Fitting an antibody to a DUF192 domain-containing protein

How does an antibody grip a surface where charged side chains, exposed backbone and small nonpolar patches sit side by side? Each polar group it buries needs a partner to replace water, and each nonpolar patch needs a close fit. Here that surface is formed by strands and loops of a DUF192 domain-containing protein from Olsenella profusa. All structures and binding effects below are computed predictions, not measurements.

Target sequence: MSATVVRHVRTPTWSGDVRVLDTFSQRLRGLLGTNASTLPVLICRCSSIHTVGMGYPIDVAFVDGRGVVCGVHRGLMPGKVVSCHGARCVLERPSHSGIWVRESERLEF

Starting antibody Fv: VH: EVQLVQSGAEVKKPGESLKISCKGSGYTFTDYYIGWVRQMPGKGLEWMGIINLGYSVTRYSPSFQGQVTISADKSISTAYLQWSSLKASDTAMYYCARESGNRPLFDFWGQGTLVTVSS VL: DIQMTQSPSSLSASVGDRVTITCRASQSIYTVLNWYQQKPGKAPKLLIYAASTLQSGVPSRFSGSGSGTDFTLTISSLQPEDFATYYCQQRYSEPLTFGQGTKVEVK

Predicted structure:
């Protein structure tokens, strides 16, 4: 596969490098098969995710077409399905106690 | 189990080149950033930059941009810090440290490489 | 660049003392602050991340607090192995910056 696209994302409360998942196989896989130290991901063209087969909980943020966080789930356990009407992409990371994005924040690249 | 082992101490003259190494073991090397931190004698810690070739990331502190080269060879799980022309002011302890892309912290550090540059 | 200012630069303390070290950021870093311990001749060691979360294996006598610009590291009852230099470090924005350090010495 071509080189991973990494972008630095900033909100008023959180910033970090993310892998942008844009191809079908990347979007399908998400964080599956990775360890809890892996880089956060931004899953393009996505409004629903599942955690079936995950080995650790994840923190999730749904982002709408304006780049605004419209749904947040922290510590989402394996074996769940969540969605957010109106979301255009999803930000995910392996869960930890550090700061995360909040609803109504705008992502900037 | 996680270890970062750095190359040995160096004594150099101004104008000479140098490349020091940091070898990671006990983890998947490309899953983590390696950061370089300088500590001048009797002084505090200074972040120099980070590298992760798995994600095609190399970034420098503005203070060190153009002064050093950070590189890596992922086939042997090794990061490098190098100078093309050393100055006396480069005399310092140099640490490598690993950082998860998900957690903004340095959880394991190498033992340090002392670089002495004198006439 | 975000400047991190530690206070005090050094302090003298006895075993059993409660020790408090402060760290101030030149702008808000929310809770994206780490604390490290460094003993002479040794590499730094992570103590606390995310301002208040103890790293695995770190004794519970260490605690951290704060958010925004003002942060505190507390050692509730100083032990002989705690004489060291302590650094705060922000990871909110590059370049990453450390405080100047606080040396905790034997009284």
């Amino acid at each position: 596969m071509s080189a991973t696209v990494v972008r630095h994302v900033r909100t008023p409360t959180w910033s970090g490098d993310v892998r942008v998942l844009d191809t079908f196989s990347q979007r399908l896989r998400g964080l599956l098969g990775t360890n809890a130290s892996t880089l956060p991901v931004l899953i393009c063209r996505c409004s629903s995710i599942h955690t079936v087969g995950m080995g650790y909980p994840i923190d999730v943020a749904f982002v709408d077409g304006r780049g605004v966080v419209c749904g947040v789930h922290r510590g989402l356990m394996p074996g769940k399905v969540v969605s957010c009407h109106g979301a255009r992409c999803v930000l995910e990371r392996p869960s930890h106690s550090g700061i995360w994005v909040r609803e109504s924040e705008r992502l900037e690249f | 189990e996680v270890q970062l082992v750095q190359s040995g101490a160096e004594v150099k003259k101004p104008g000479e080149s140098l490349k020091i190494s940091c070898k990671g073991s006990g983890y998947t090397f490309t899953d983590y950033y390696i950061g370089w931190v300088r500590q001048m004698p009797g002084k505090g810690l200074e972040w120099m930059g980070i590298i992760n070739l798995g994600y095609s990331v190399t970034r420098y502190s503005p203070s060190f941009q153009g002064q050093v080269t950070i590189s890596a060879d992922k086939s042997i799980s090794t990061a490098y810090l190098q100078w093309s022309s050393l100055k006396a002011s480069d005399t310092a302890m140099y640490y490598c440290a690993r950082e998860s892309g998900n957690r903004p912290l340095f959880d394991f550090w190498g033992q340090g490489t002392l670089v002495t540059v004198s006439s | 660049d975000i400047q991190m200012t530690q206070s005090p630069s050094s302090l003298s303390a006895s075993v059993g003392d409660r020790v408090t070290i402060t760290c101030r950021a030149s702008q808000s870093i929310y809770t994206v602050l780490n604390w490290y311990q460094q003993k002479p001749g040794k590499a730094p060691k992570l103590l606390i991340y995310a301002a208040s979360t103890l790293q695995s294996g770190v004794p519970s006598r260490f605690s951290g607090s704060g958010s925004g610009t003002d942060f505190t590291l507390t050692i509730s009852s100083l032990q002989p192995e705690d004489f060291a230099t302590y650094y705060c470090q922000q990871r909110y924005s590059e370049p990453l910056t450390f405080g100047q350090g606080t040396k905790v010495e034997v009284k």

Numbering runs sequentially along each chain, and antibody residues are marked heavy or light. At the start, heavy Tyr33 and Arg59 engage target Asp17, heavy CDR-H3 reaches target Pro94 and His96, and light CDR-L1 meets target Pro12. Each candidate is made from the current lead, initially this design.

Problem: Does light S93Y make the antibody a weaker predicted binder?

Solution: Yes, far weaker. Light Ser93, in CDR-L3, only grazes target Arg10. With tyrosine there, no reliable bound structure emerges, so contacts cannot explain the loss.

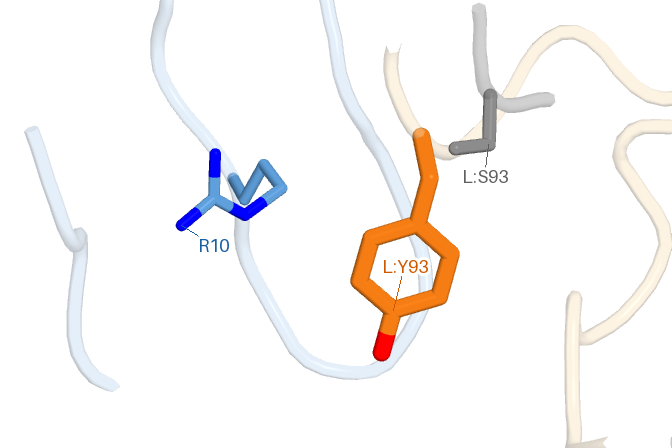
Light S93Y near target Arg10, with the old side chain in gray, the new one in orange and the target in blue. Here and below, any dashes link polar atoms that lie close in one sampled model; a bond that most other predictions lack is treated as absent in the text.

Problem: Is the candidate with heavy Y33R and S100N stronger or weaker than the current lead?

Solution: Much weaker, by prediction. In the lead, heavy Tyr33 in CDR-H1 hydrogen-bonds to target Asp17 and rests against target Leu39, while heavy Ser100 in CDR-H3 bonds to the backbone of target Ser37. Arginine could in principle pair with aspartate, but the candidate cannot be placed with confidence, and neither mutation can be blamed alone.

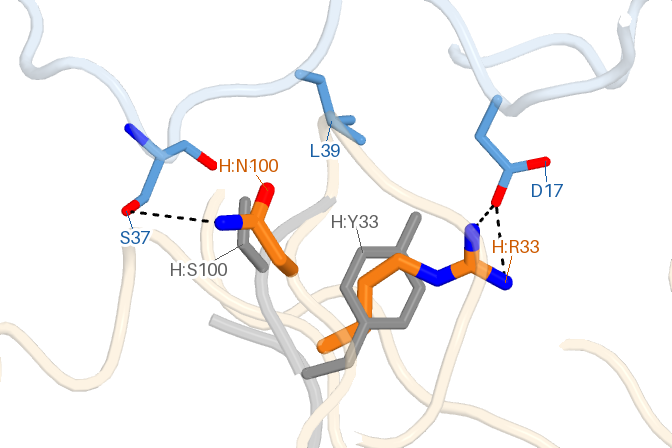
Heavy Y33R and S100N with target Asp17, Ser37 and Leu39.

Problem: By your best estimate, does heavy Y55F strengthen, weaken or preserve binding?

Solution: It weakens predicted binding. Heavy Tyr55, in CDR-H2, lies against target Val6, Arg19 and Leu39. Without the hydroxyl, the antibody shifts and the ring meets target Pro12 instead. A polar tip may help hold this residue in its partly polar surroundings.

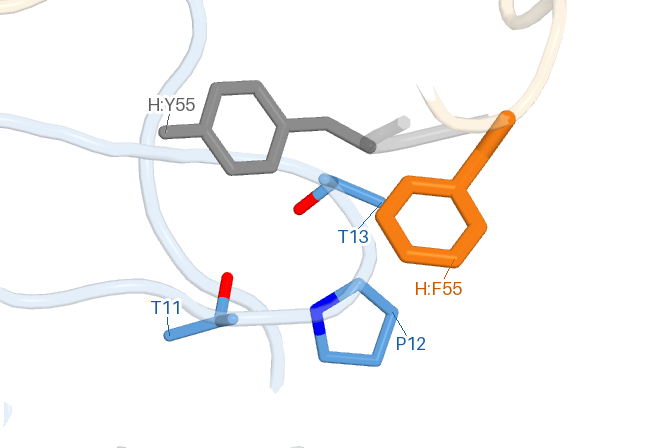
Heavy Y55F with target Thr11, Pro12 and Thr13, the old antibody overlaid on the new pose.

Problem: Would light Y30N count as an affinity-maturing mutation?

Solution: No, predicted affinity stays about flat, and the lead is kept. Light Tyr30, in CDR-L1, hydrogen-bonds to the backbone of target Pro12 and contacts target Pro12, Thr13 and Ile99. Asparagine keeps only the hydrogen bond, suggesting that the ring adds little overall. Elsewhere, heavy Tyr55 trades contact with target Val6 for a bond to the target's Leu39 backbone.

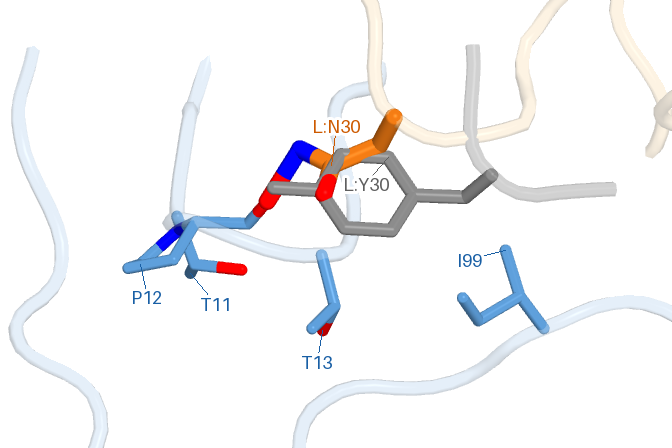
Light Y30N with target Thr11, Pro12, Thr13 and Ile99.

Problem: Is light Y30A a gain-of-affinity mutation?

Solution: Yes, modelled affinity improves, and this becomes the current lead. Alanine touches just target Thr13. Across the interface, heavy Tyr55 leaves target Val6 and gains hydrogen bonds to target Thr38 and the Leu39 backbone. Heavy Asn102 gains contact with target Pro40, while heavy Ser100 loses its bond to target Ser37. The small side chain may let the whole antibody settle more favorably.

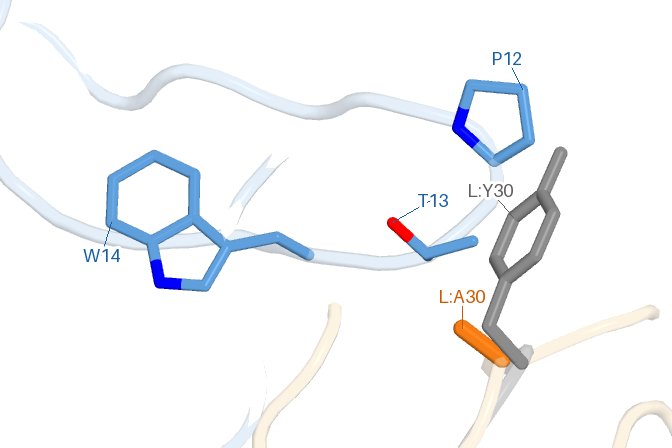
Light Y30A with target Pro12, Thr13 and Trp14, the old antibody overlaid on the new pose.

Problem: Does light E94Y make the antibody a weaker binder?

Solution: No, a stronger one by prediction, and the mutation joins light Y30A in the lead. Light Glu94, in CDR-L3, puts a negative charge near target Asp17. Tyrosine instead hydrogen-bonds to that aspartate and lies against both it and target His8, probably turning repulsion into attraction. The backbone of light Arg91 also gains a bond to target Ser15, while heavy Asn102 leaves target Pro40.

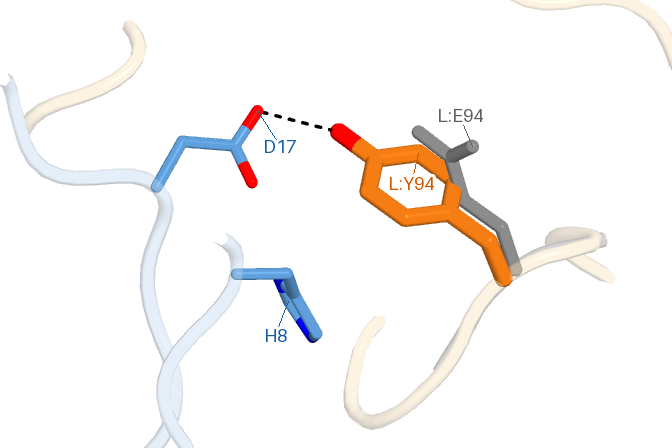
Light E94Y with target His8 and Asp17.

Problem: Is the candidate with heavy D31I and G101A stronger or weaker than the current lead?

Solution: It is predicted to be far weaker, with no dependable binding arrangement. Heavy Asp31, in CDR-H1, makes a hydrogen bond to target Asn35 that an isoleucine side chain cannot. Heavy Gly101, in CDR-H3, brushes target Leu39 and Pro40, where an added methyl might crowd or stiffen the loop. Either mutation could be responsible.

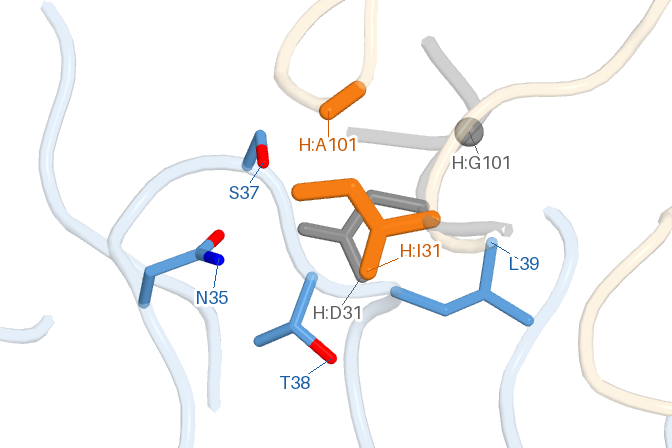
Heavy D31I and G101A overlaid on the earlier pose, with target Asn35, Ser37, Thr38 and Leu39.

Problem: Would you estimate that heavy Y33F with V57I strengthens, weakens or preserves binding?

Solution: The pair greatly weakens computed binding and leaves the complex uncertain. In the lead, heavy Tyr33 touches and hydrogen-bonds to target Asp17, and heavy Val57 in CDR-H2 sits against target Val6. Losing the hydroxyl is a plausible cause, but so is the extra bulk of isoleucine.

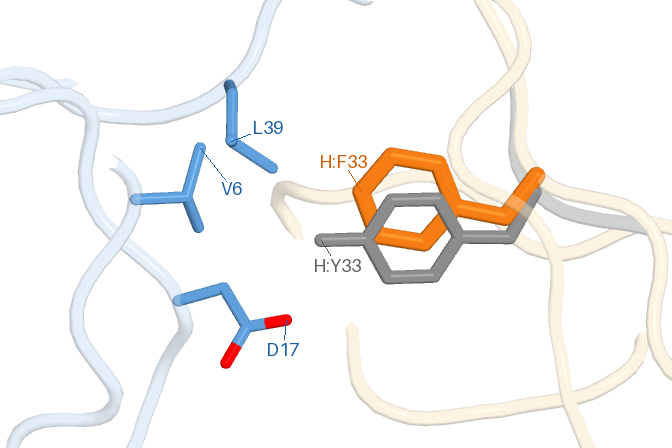
Heavy Y33F overlaid on the earlier pose, with target Val6, Asp17 and Leu39.

Problem: Would heavy Y55K with N102D be considered affinity-maturing?

Solution: No, predicted affinity erodes sharply, and no trustworthy pose remains. Heavy Tyr55 contacts target Arg19, Thr38 and Leu39. Heavy Asn102, in CDR-H3, lies against target Arg93 and Pro94, bonds to that proline's backbone, and uses its own backbone to bond to target His96. Lysine may be repelled by target Arg19, and aspartate lacks asparagine's side-chain hydrogen-bond donor, but the effects cannot be separated.

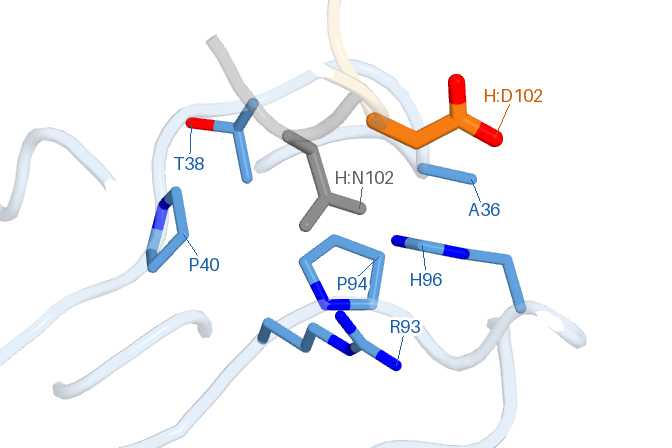
Heavy N102D overlaid on the earlier pose, with target Pro40, Arg93, Pro94 and His96.

Problem: Does heavy S100E with L105A bring a gain of affinity?

Solution: Yes, predicted affinity improves, and both CDR-H3 mutations enter the lead. Heavy Ser100 hardly reaches target Ser37, whereas the longer glutamate rests against it. Heavy position 105 has no lasting target contact before or after. Light Arg91 exchanges its backbone bond to target Ser15 for a salt bridge with target Asp17. That pairing may contribute, though neither mutation can take sole credit.

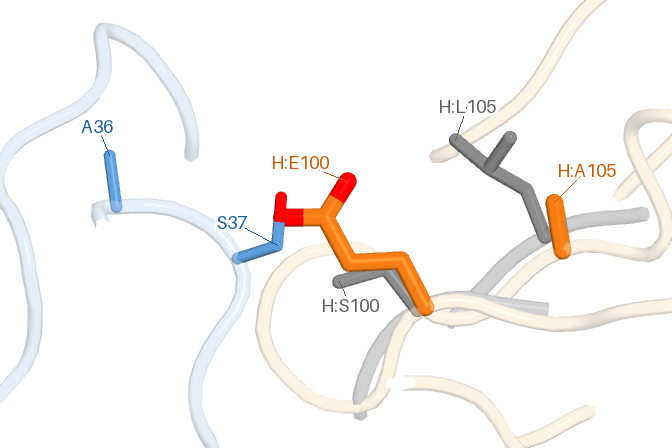
Heavy S100E and L105A with target Ala36 and Ser37.

Problem: Do heavy Y33K and G101T make the antibody a weaker binder?

Solution: Yes, weaker in the model. Lysine replaces the tyrosine's hydrogen bond and packing at target Asp17 with a salt bridge, and threonine presses against target Leu39. Heavy Tyr55 gains contact with target Thr4 but loses its bond to the target's Leu39 backbone. Heavy Asp31 loses its bond to target Asn35, and heavy Glu100 leaves target Ser37. These losses seem to outweigh the gains.

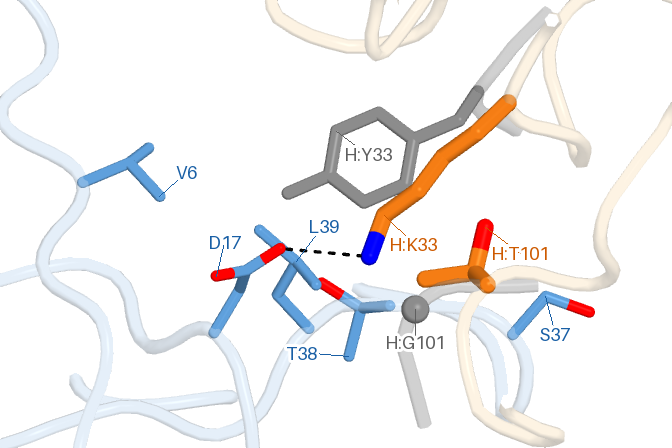
Heavy Y33K and G101T with target Val6, Asp17, Ser37, Thr38 and Leu39.

Problem: Made from the current lead, is the light S93Y candidate stronger or weaker?

Solution: Neither, it is predicted to be about on par and is not adopted. Light Ser93 skims target His8 and Arg10. Tyrosine lies against that arginine, but light Tyr92 loses its backbone bond to target Ser15, perhaps cancelling the benefit. The same mutation is very costly in the starting design, so its effect depends on the rest of the antibody.

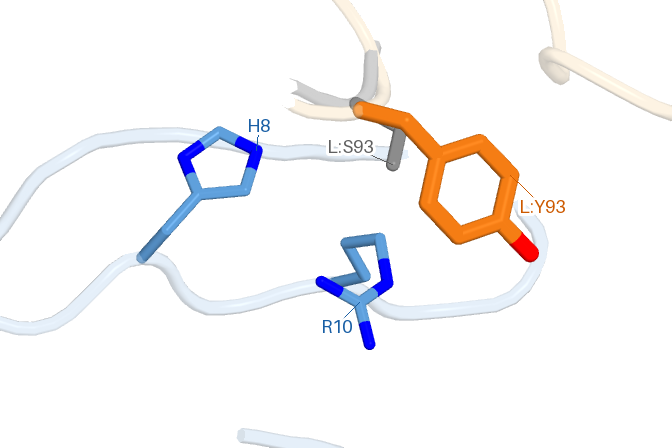
Light S93Y with target His8 and Arg10.

Problem: What is your best estimate of the effect of light Y94D on binding?

Solution: Binding weakens, by this prediction. The tyrosine's contacts with target His8 and Asp17 vanish, and aspartate finds no stable partner. Like the original glutamate, it probably suits the nearby negative charge poorly.

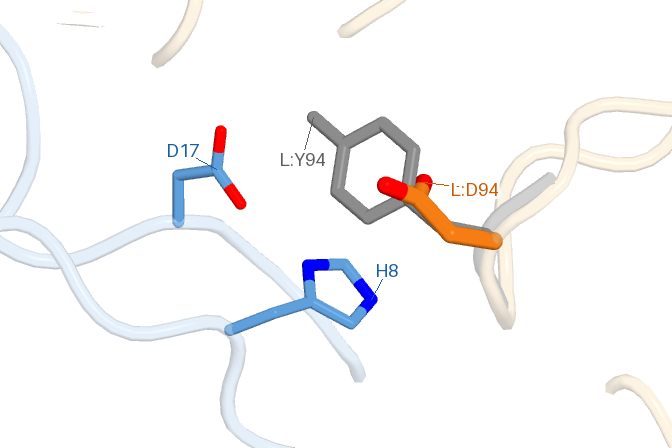
Light Y94D with target His8 and Asp17.

Problem: Would light Y94L be an affinity-maturing mutation?

Solution: No, it erodes expected affinity. Leucine keeps contact with target His8 but loses both packing and hydrogen bonding to target Asp17. Since leucine is also neutral, tyrosine's advantage appears to go beyond removing a repulsive charge.

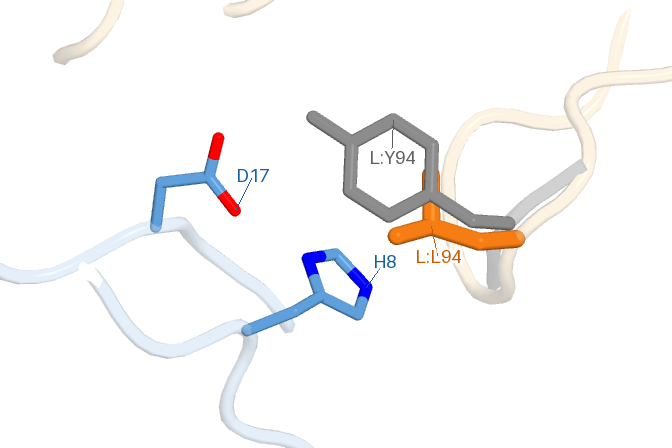
Light Y94L with target His8 and Asp17.

Problem: Is heavy Y55Q a gain-of-affinity mutation?

Solution: No, computed affinity is about unchanged, and the lead keeps tyrosine. Glutamine still touches target Arg19 and picks up target Val6, while giving up the contacts with target Thr38 and Leu39. Those particular hydrogen bonds therefore seem dispensable. Taken with the phenylalanine result, this suggests that neutral polarity matters more here than a ring.

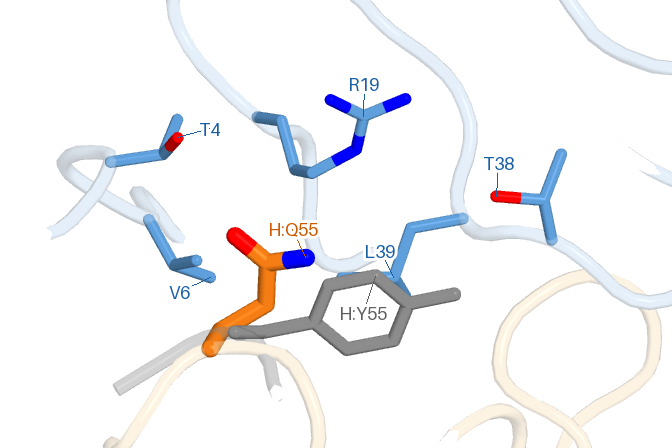
Heavy Y55Q with target Thr4, Val6, Arg19, Thr38 and Leu39.

The best design overall carries light Y30A and E94Y with heavy S100E and L105A. It is predicted to bind far better than the start, through a confidently modelled interface.

Final sequence: VH: EVQLVQSGAEVKKPGESLKISCKGSGYTFTDYYIGWVRQMPGKGLEWMGIINLGYSVTRYSPSFQGQVTISADKSISTAYLQWSSLKASDTAMYYCAREEGNRPAFDFWGQGTLVTVSS VL: DIQMTQSPSSLSASVGDRVTITCRASQSIATVLNWYQQKPGKAPKLLIYAASTLQSGVPSRFSGSGSGTDFTLTISSLQPEDFATYYCQQRYSYPLTFGQGTKVEVK

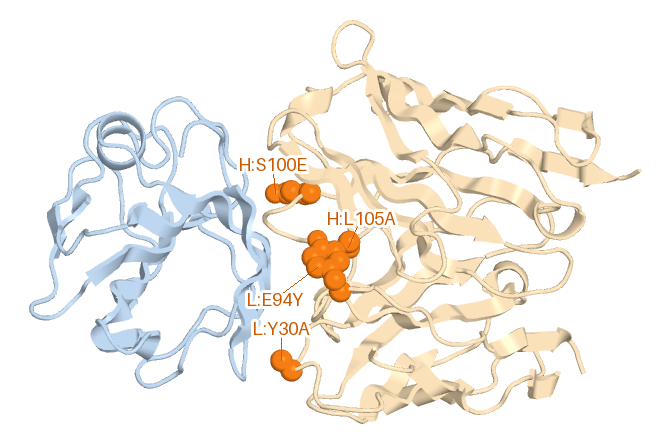
The whole final complex, with the target in pale blue, the antibody in pale orange and side chains that differ from the start as orange spheres.

The predictions favor surrounding target Asp17 with hydrogen-bond donors and positive charges: heavy Tyr33 and Arg59, and light Arg91 and Tyr94. They prefer a small side chain at light 30, a neutral polar one at heavy 55, and heavy Glu100 together with Ala105. The modelled interface also rests on heavy Asp31 at target Asn35, heavy Val57 at target Val6, and bonds to the target's backbone from heavy Asn102 and light Tyr92.

The predictions disfavor acidic residues or leucine at light 94, and phenylalanine at heavy 55. They also advise caution at heavy 31, 33, 57, 101 and 102, although those positions are tested only in pairs. Above all, they favor matching this site's polar groups without disturbing the fit elsewhere.